Fitting a Nanobody to a DUF4258 Protein

A surface that sets acidic side chains beside exposed aromatic rings poses two chemical problems at once. Carboxylates give up water reluctantly and need polar partners, while the rings are best covered by nonpolar groups. The target here, a bacterial DUF4258 domain-containing protein, presents both on its strands and adjoining loops. Every structure and outcome below reflects a computed view of the interface rather than a laboratory measurement.

Target sequence: MSKIGVHPRVARRHPEVTPEDVAAAMRGMISYRQRPTGEWLAVGLDGRGRLIELVYQYDEEDDFFFVFHGMTPPSGKTLRELGLER

Starting nanobody: EVQLVESGGGVVQPGGSLRLSCAASGFTLDNSIMYWYRQAAGIERELIASIFFDGDTNYVDSVKGRFTISRDNSENTMYLQMNSLRAEDTGLYYCAAKIYTITGVYKYWGQGTLVTVSS

Predicted starting complex, target first:
């Protein structure tokens, strides 16, 4: 099972999204893409059934995900970018 | 500029203790994973301990129970407490850091500090 790290800024900026919620959403990911600049954008379902917008990096060497951003609900821009709108 | 500087190496008798330090600059420890590696003569550099930004630690079996990795984010410094030292612990000890950014994952190395365990 891949280890998931969560940057402290996630809870500071969005207190309603805990590190546990982020980890659940990462495991319940429904759509994702890698941006040209290298980071990943995703939306996943957390353990409470909320859609969480995520921005993360994947470290292939250590099979480790590090999440920089977690927000609920996902922005309209994120949903469009991931093809989840309508 | 990212820098890692090890200190605290020296000569110690079997059964003795040493505490290594790794002073970091150019980044903060709270968004990195920190590592200790060692290299004995003629042998490949080996990972021996790691500490994640959430405080989780990992050790190889050969040092488990004898070595303790820790960090002090206010001092921006990582430590390795080495107890019950054995001759096979002799080697050059390196600290390393993985720094996670939105655009990439980067690894940096210190220059190493020598530990000699001998009678």
């Amino acid at each position: 099972m891949s280890k998931i790290g969560v940057h402290p800024r996630v809870a500071r900026r969005h207190p309603e999204v805990t590190p546990e919620d982020v980890a659940a959403a990462m495991r319940g990911m429904i759509s994702y893409r890698q941006r040209p600049t290298g980071e990943w954008l995703a939306v996943g379902l957390d353990g409470r059934g909320r859609l969480i917008e995520l921005v993360y990096q994947y470290d292939e060497e250590d099979d480790f995900f590090f999440v920089f951003h977690g927000m609920t609900p996902p922005s309209g821009k994120t949903l469009r970018e991931l093809g989840l709108e309508r | 500029e990212v820098q890692l500087v090890e200190s605290g190496g020296g000569v110690v008798q079997p059964g003795g203790s040493l505490r290594l330090s790794c002073a970091a600059s150019g980044f903060t420890l709270d968004n990195s994973i920190m590592y200790w590696y060692r290299q004995a003569a003629g042998i490949e550099r080996e990972l021996i301990a790691s500490i994640f930004f959430d405080g989780d630690t990992n050790y190889v079996d050969s040092v488990k129970g004898r070595f303790t990795i820790s960090r002090d984010n206010s001092e921006n410094t990582m430590y390795l407490q080495m107890n019950s030292l054995r001759a096979e612990d002799t080697g050059l000890y390196y600290c390393a850091a993985k720094i996670y950014t939105i655009t990439g994952v980067y690894k940096y190395w210190g220059q190493g500090t020598l530990v000699t365990v001998s009678s």

Numbering is sequential along each chain and follows no antibody scheme. At the start, binder I33 in CDR1 and F52 and F53 in CDR2 gather around target F64. Binder Y35 hydrogen-bonds to target D62, and binder D56 pairs with target K3. CDR3 reaches both acids and rings through K98, Y100, I102 and V105. Each trial is compared with the working design, the best variant so far, and its swaps are carried forward only if they improve on it.

The first trial swaps I102V, and the predicted interface is likely as good as that of the working design. Like isoleucine, valine rests against target E39 and F68 and makes a backbone hydrogen bond to target Q57. The extra carbon of isoleucine appears to add little.

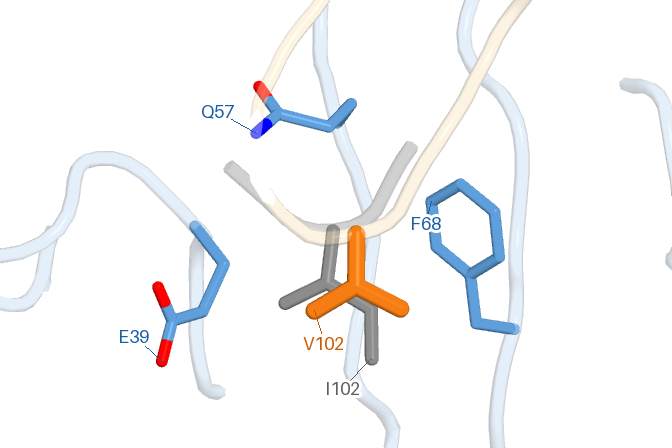
Binder swap I102V beside target E39, Q57 and F68, with the old side chain in gray, the new one in orange and target residues in blue. In every panel, a dashed line is a polar contact in that particular model; the text counts only contacts that most of the models share.

G104D, also in CDR3, is a probable wash in the prediction. Glycine and aspartate both only graze target Q57, so the new charge seems to find no partner. Binder T103 gains a backbone hydrogen bond to target Q57 without evident benefit.

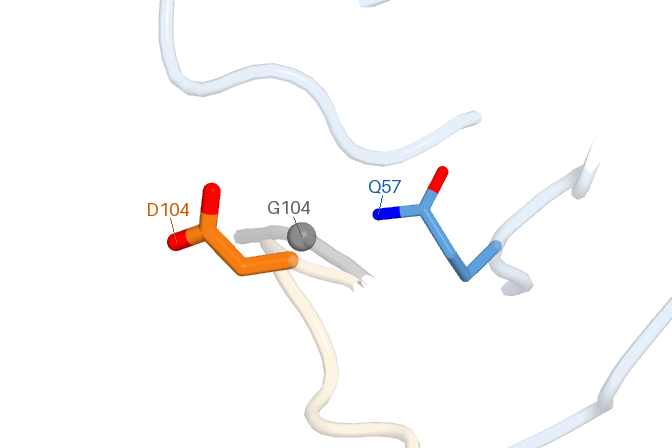
Binder swap G104D beside target Q57.

For K98Y with T101L, the computed verdict is a large loss. Binder K98 forms salt bridges with target D59, E61 and D62, whereas binder T101 only brushes target Q57 and F68. The variant cannot be placed reliably on the target. Removing the charge that faces the acids is a plausible cause, although this trial cannot separate the two swaps.

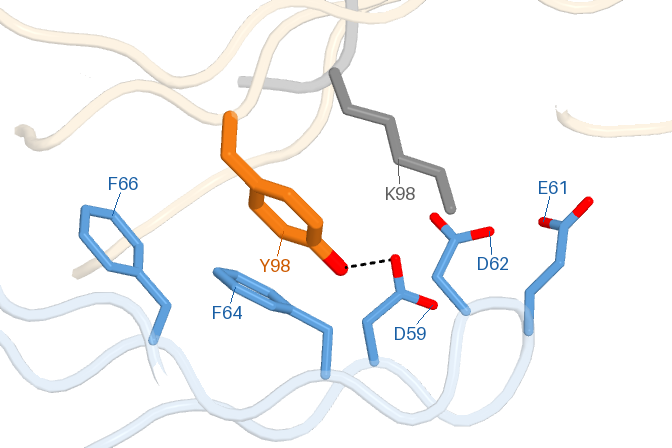
Binder swap K98Y with target D59, E61, D62, F64 and F66.

The next swap is Y100H, and the expected outcome for binding is a decline. The CDR3 tyrosine hydrogen-bonds to target D59 and lies against target D59, F64 and F66. Histidine keeps all of this and also reaches target F68, while binder D56 adds packing against target K3, so the contacts do not explain the decline. Perhaps the smaller, more polar ring suits the phenylalanines less well.

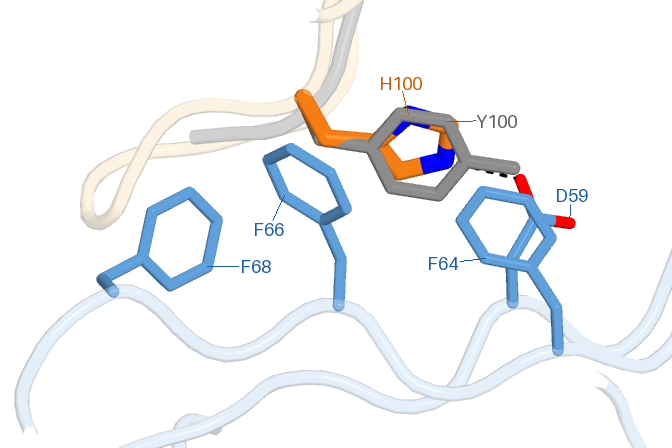
Binder swap Y100H with target D59, F64, F66 and F68.

With F52Q and T101Y, predicted binding holds. Glutamine at 52 stays against target K3 but gives up target F64. Tyrosine at 101, despite its size, skims target Q57 and F68 much as threonine does. Unless the two effects cancel, neither original side chain is essential.

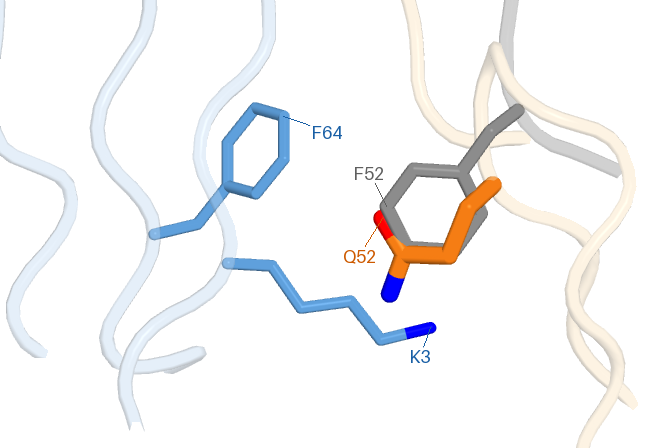
Binder swap F52Q beside target K3 and F64.

With K98H alone, the modelled interface is likely far worse than that of the working design. Lysine's salt bridges to target D59, E61 and D62 give way to a complex with no dependable arrangement. Histidine is shorter and mostly uncharged at neutral pH, which suggests that these acids need lysine's reach and charge. A change at 98 is thus enough for a large loss.

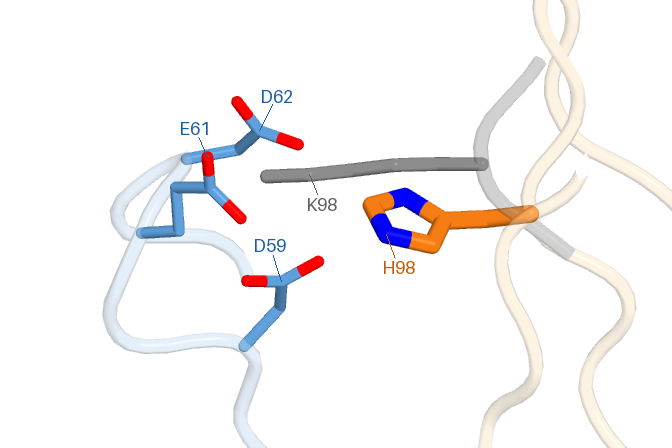
Binder swap K98H with target D59, E61 and D62.

F52M with D56A, both in CDR2, is predicted to be a wash. Methionine keeps the contact with target F64 and releases target K3, the reverse of what glutamine does. Alanine removes the salt bridge to target K3, and binder Y35 loses its hydrogen bond to target D62. These polar links appear dispensable here, perhaps because water readily replaces them.

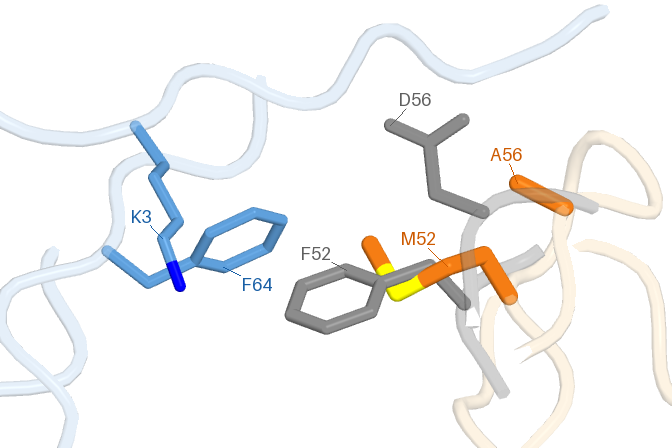
Binder swaps F52M and D56A beside target K3 and F64.

For F52W with K98N, the predicted verdict is a loss. The original residues pack against target K3 and F64 and bridge to the acidic cluster, respectively, but the variant's placement is too uncertain to assign contacts. A short, neutral asparagine at 98 fits the earlier argument about charge. The part played by tryptophan remains unknown.

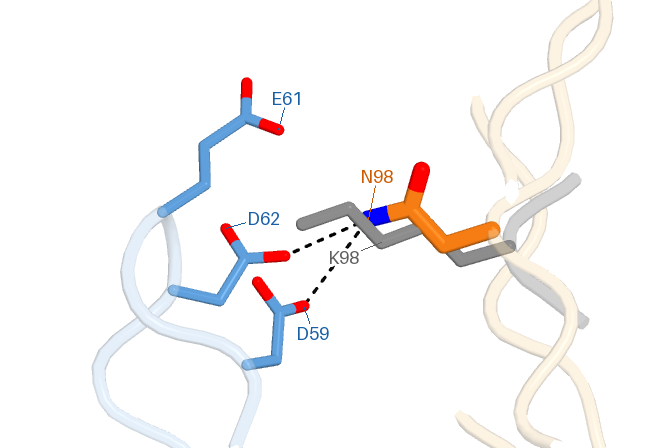
Binder swap K98N with target D59, E61 and D62.

The binder next receives F53M and D54Y, and the expected outcome for binding is no real change. Methionine covers target F64 and F66 as phenylalanine does, though it loses target G5, so a flexible nonpolar chain seems an adequate substitute. Binder D54 only just reaches target K3, and the tyrosine replacing it finds no lasting contact.

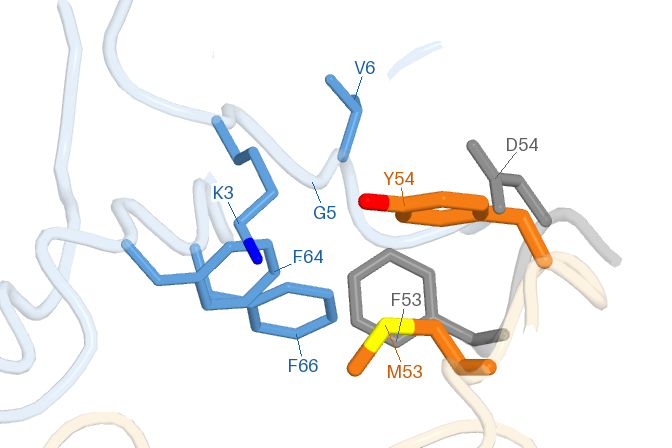
Binder swaps F53M and D54Y with target K3, G5, V6, F64 and F66.

With K98A and T103S, predicted binding worsens sharply. Alanine can neither reach nor neutralize target D59, E61 and D62, and no trustworthy arrangement of the complex emerges. Binder T103 makes only glancing contact with target T37 and Q57 beforehand. Its swap is not tested alone, but K98H makes the missing lysine the likelier cause.

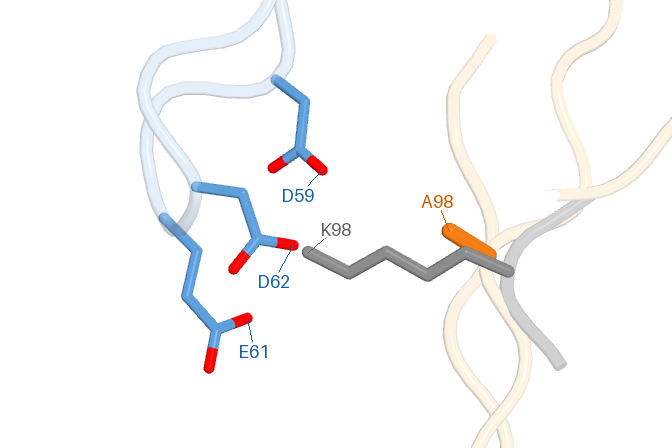
Binder swap K98A with target D59, E61 and D62.

With N31L in CDR1, the computed interface is likely better than that of the working design. Asparagine scarcely meets target H7, whereas leucine settles against both that loop residue and target P8 in the adjoining helix. A nonpolar side chain probably covers these rings without the cost of stripping water from an amide. L31 enters the working design.

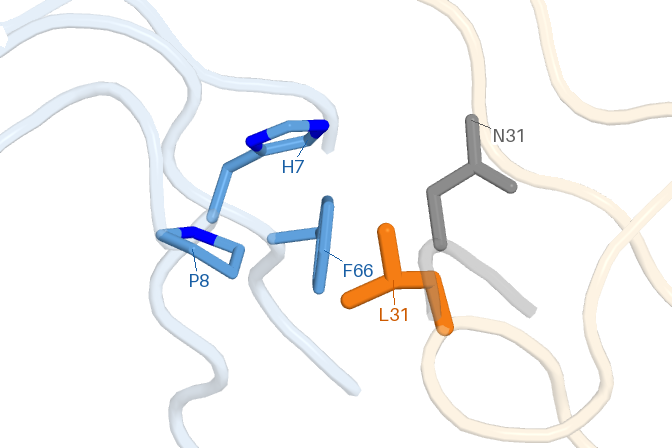
Binder swap N31L with target H7, P8 and F66.

L31N with F52Y is a probable impairment of predicted binding. The restored asparagine lies against target F66 in place of target H7 and P8. Tyrosine at 52 preserves the contacts with target K3 and F64, and binder V105 gains packing against target D59. Undoing the previous swap could account for the result, so the tyrosine need not be harmful.

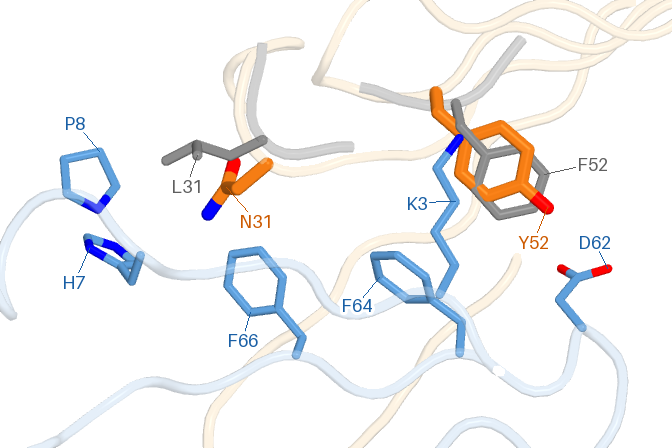
Binder swaps F52Y and L31N with target K3, H7, P8, D62, F64 and F66.

For G104K with V105I, the computed verdict is a gain. In the working design, V105 only brushes target Q57 and D59, and the larger isoleucine fits against both. Lysine at 104 stays as marginal to target Q57 as glycine. Binder T103 also gains packing against target T37 and a backbone hydrogen bond to target Q57. CDR3 seems to sit more snugly along the strand, and both swaps are carried forward.

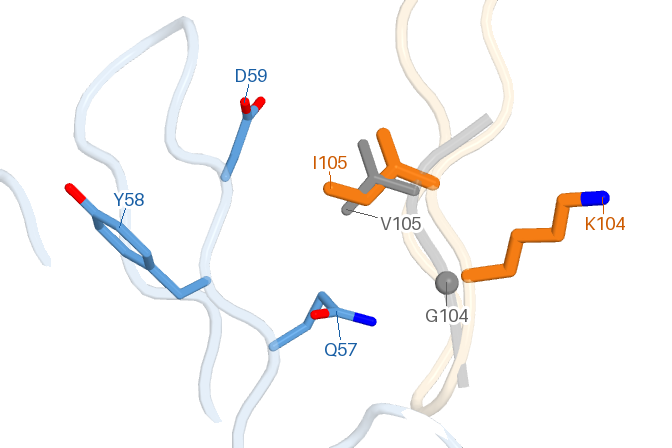
Binder swaps V105I and G104K with target Q57, Y58 and D59.

The swap F53P is made in CDR2, and the expected outcome for binding is an improvement. Phenylalanine contacts target G5, F64 and F66, of which proline retains only F64. Nearby, binder L31 trades target H7 for F66, and binder I33 gains target D62. These contacts do not readily explain the gain, though proline may hold the backbone in a shape that helps its neighbours fit. P53 joins the working design.

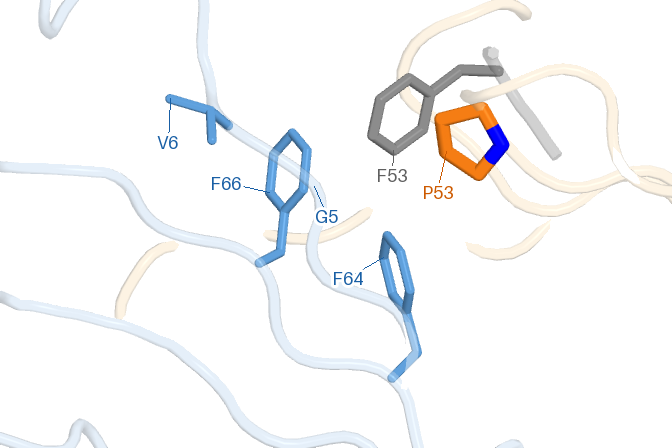
Binder swap F53P with target G5, V6, F64 and F66.

With K104G, predicted binding holds. Either residue merely grazes target Q57, and binder T103 loses its backbone hydrogen bond to that residue at no apparent cost. This reversal points to V105I as the useful half of the earlier pair. The working design keeps K104.

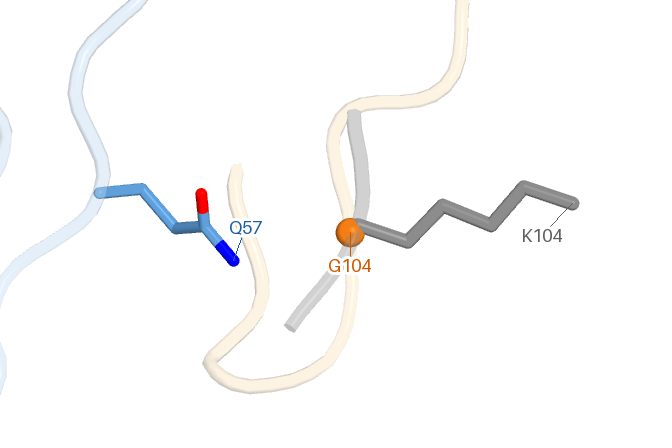
Binder swap K104G beside target Q57.

With D30G, the modelled interface is likely equal to that of the working design. Neither residue at this CDR1 position keeps in contact with the target, which probably explains why removing a charge matters so little.

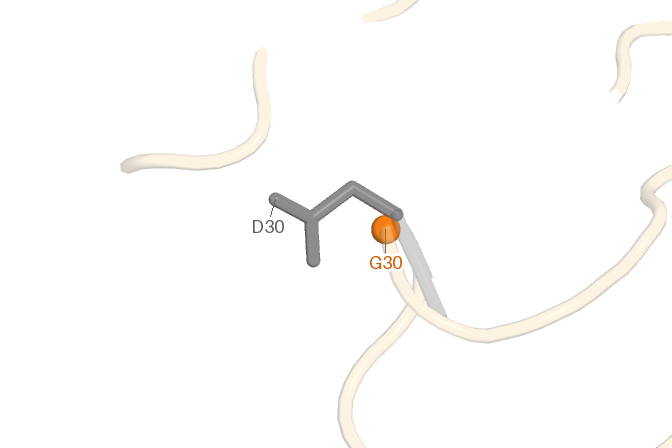
Binder swap D30G, with no target residue close enough to be drawn.

T101M is a probable wash for predicted binding. Methionine, like threonine and tyrosine before it, only skims target Q57 and F68. Although it lies between two well-packed CDR3 residues, this side chain appears to contribute little.

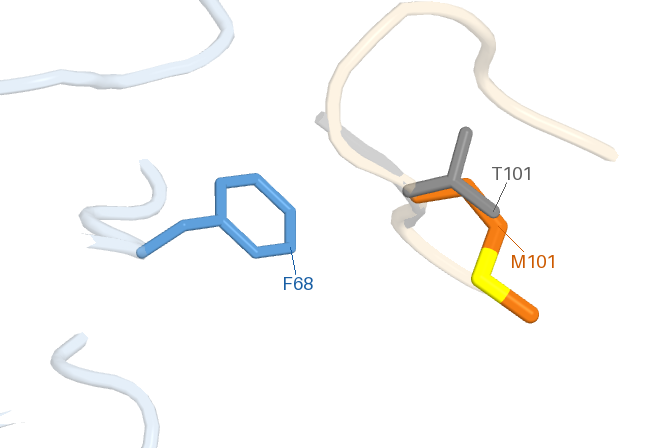
Binder swap T101M beside target F68.

For Y35N with D54W, the predicted verdict is a loss. Binder Y35 packs against and hydrogen-bonds to target D62, which the shorter asparagine hardly reaches. Binder D54 by now forms a salt bridge with target K3. Tryptophan exchanges this for packing against target G5, V6 and F66, and binder D56 loses its own bridge to target K3.

New contacts appear as well: binder L31 meets target H7, and binder Y37 and S50 hydrogen-bond to target E61 and D62, respectively. They apparently do not compensate. Earlier variants tolerate a tyrosine at 54 or the loss of some of the same polar links, so the cost here may be cumulative, and neither swap can be singled out.

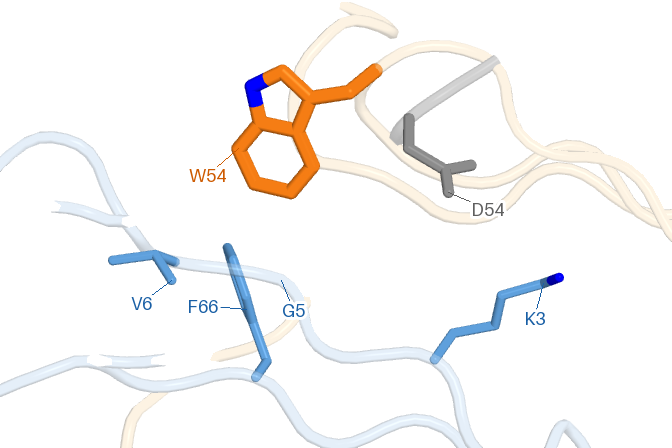
Binder swap D54W with target K3, G5, V6 and F66.

With L31N and I33L, predicted binding worsens. Leucine at 31 rests on target P8 and F66, while asparagine makes only faint contact with these and target H7. At 33, leucine keeps target D62 but loses target F64. Both swaps thin the nonpolar cover from CDR1, a plausible cause, although only position 31 has been tested alone.

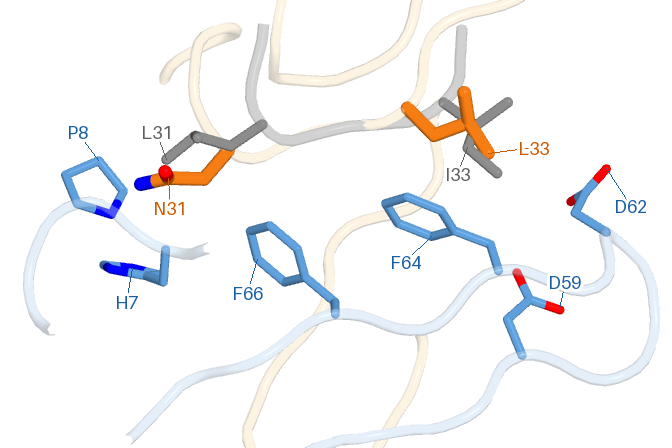
Binder swaps L31N and I33L with target H7, P8, D59, D62, F64 and F66.

The best design of the series carries N31L, F53P, G104K and V105I. It is predicted to be far better than the starting nanobody, and its interface is modelled with confidence.

Final sequence: EVQLVESGGGVVQPGGSLRLSCAASGFTLDLSIMYWYRQAAGIERELIASIFPDGDTNYVDSVKGRFTISRDNSENTMYLQMNSLRAEDTGLYYCAAKIYTITKIYKYWGQGTLVTVSS

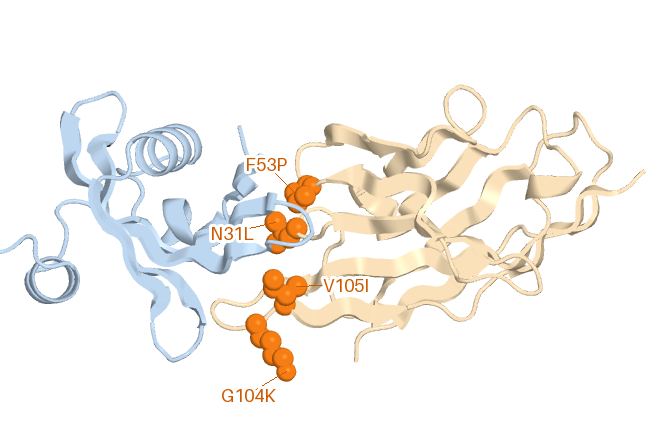
The whole final complex, with the target in pale blue, the binder in pale orange and the side chains that differ from the start as orange spheres.

Against this target, the predictions favor above all a lysine at binder position 98, facing target D59, E61 and D62. Beside it, they prefer tyrosine to histidine at 100, where one side chain meets both an acid and the target's phenylalanines. They also favor nonpolar packing around this center: leucine at 31 against target P8 and F66, proline at 53 against target F64, and isoleucine at 105 against target Q57 and D59. Either isoleucine or valine serves at 102. Binder positions 30, 101 and 104 appear permissive, and 52 seems not to require a ring.

The predictions argue against replacing binder K98 with an uncharged residue or returning position 31 to asparagine. On the weaker evidence of paired swaps, they also favor keeping binder I33 against target F64, binder Y35 against target D62, and an aspartate at 54 paired with target K3, even where a bulkier residue would touch more of the target.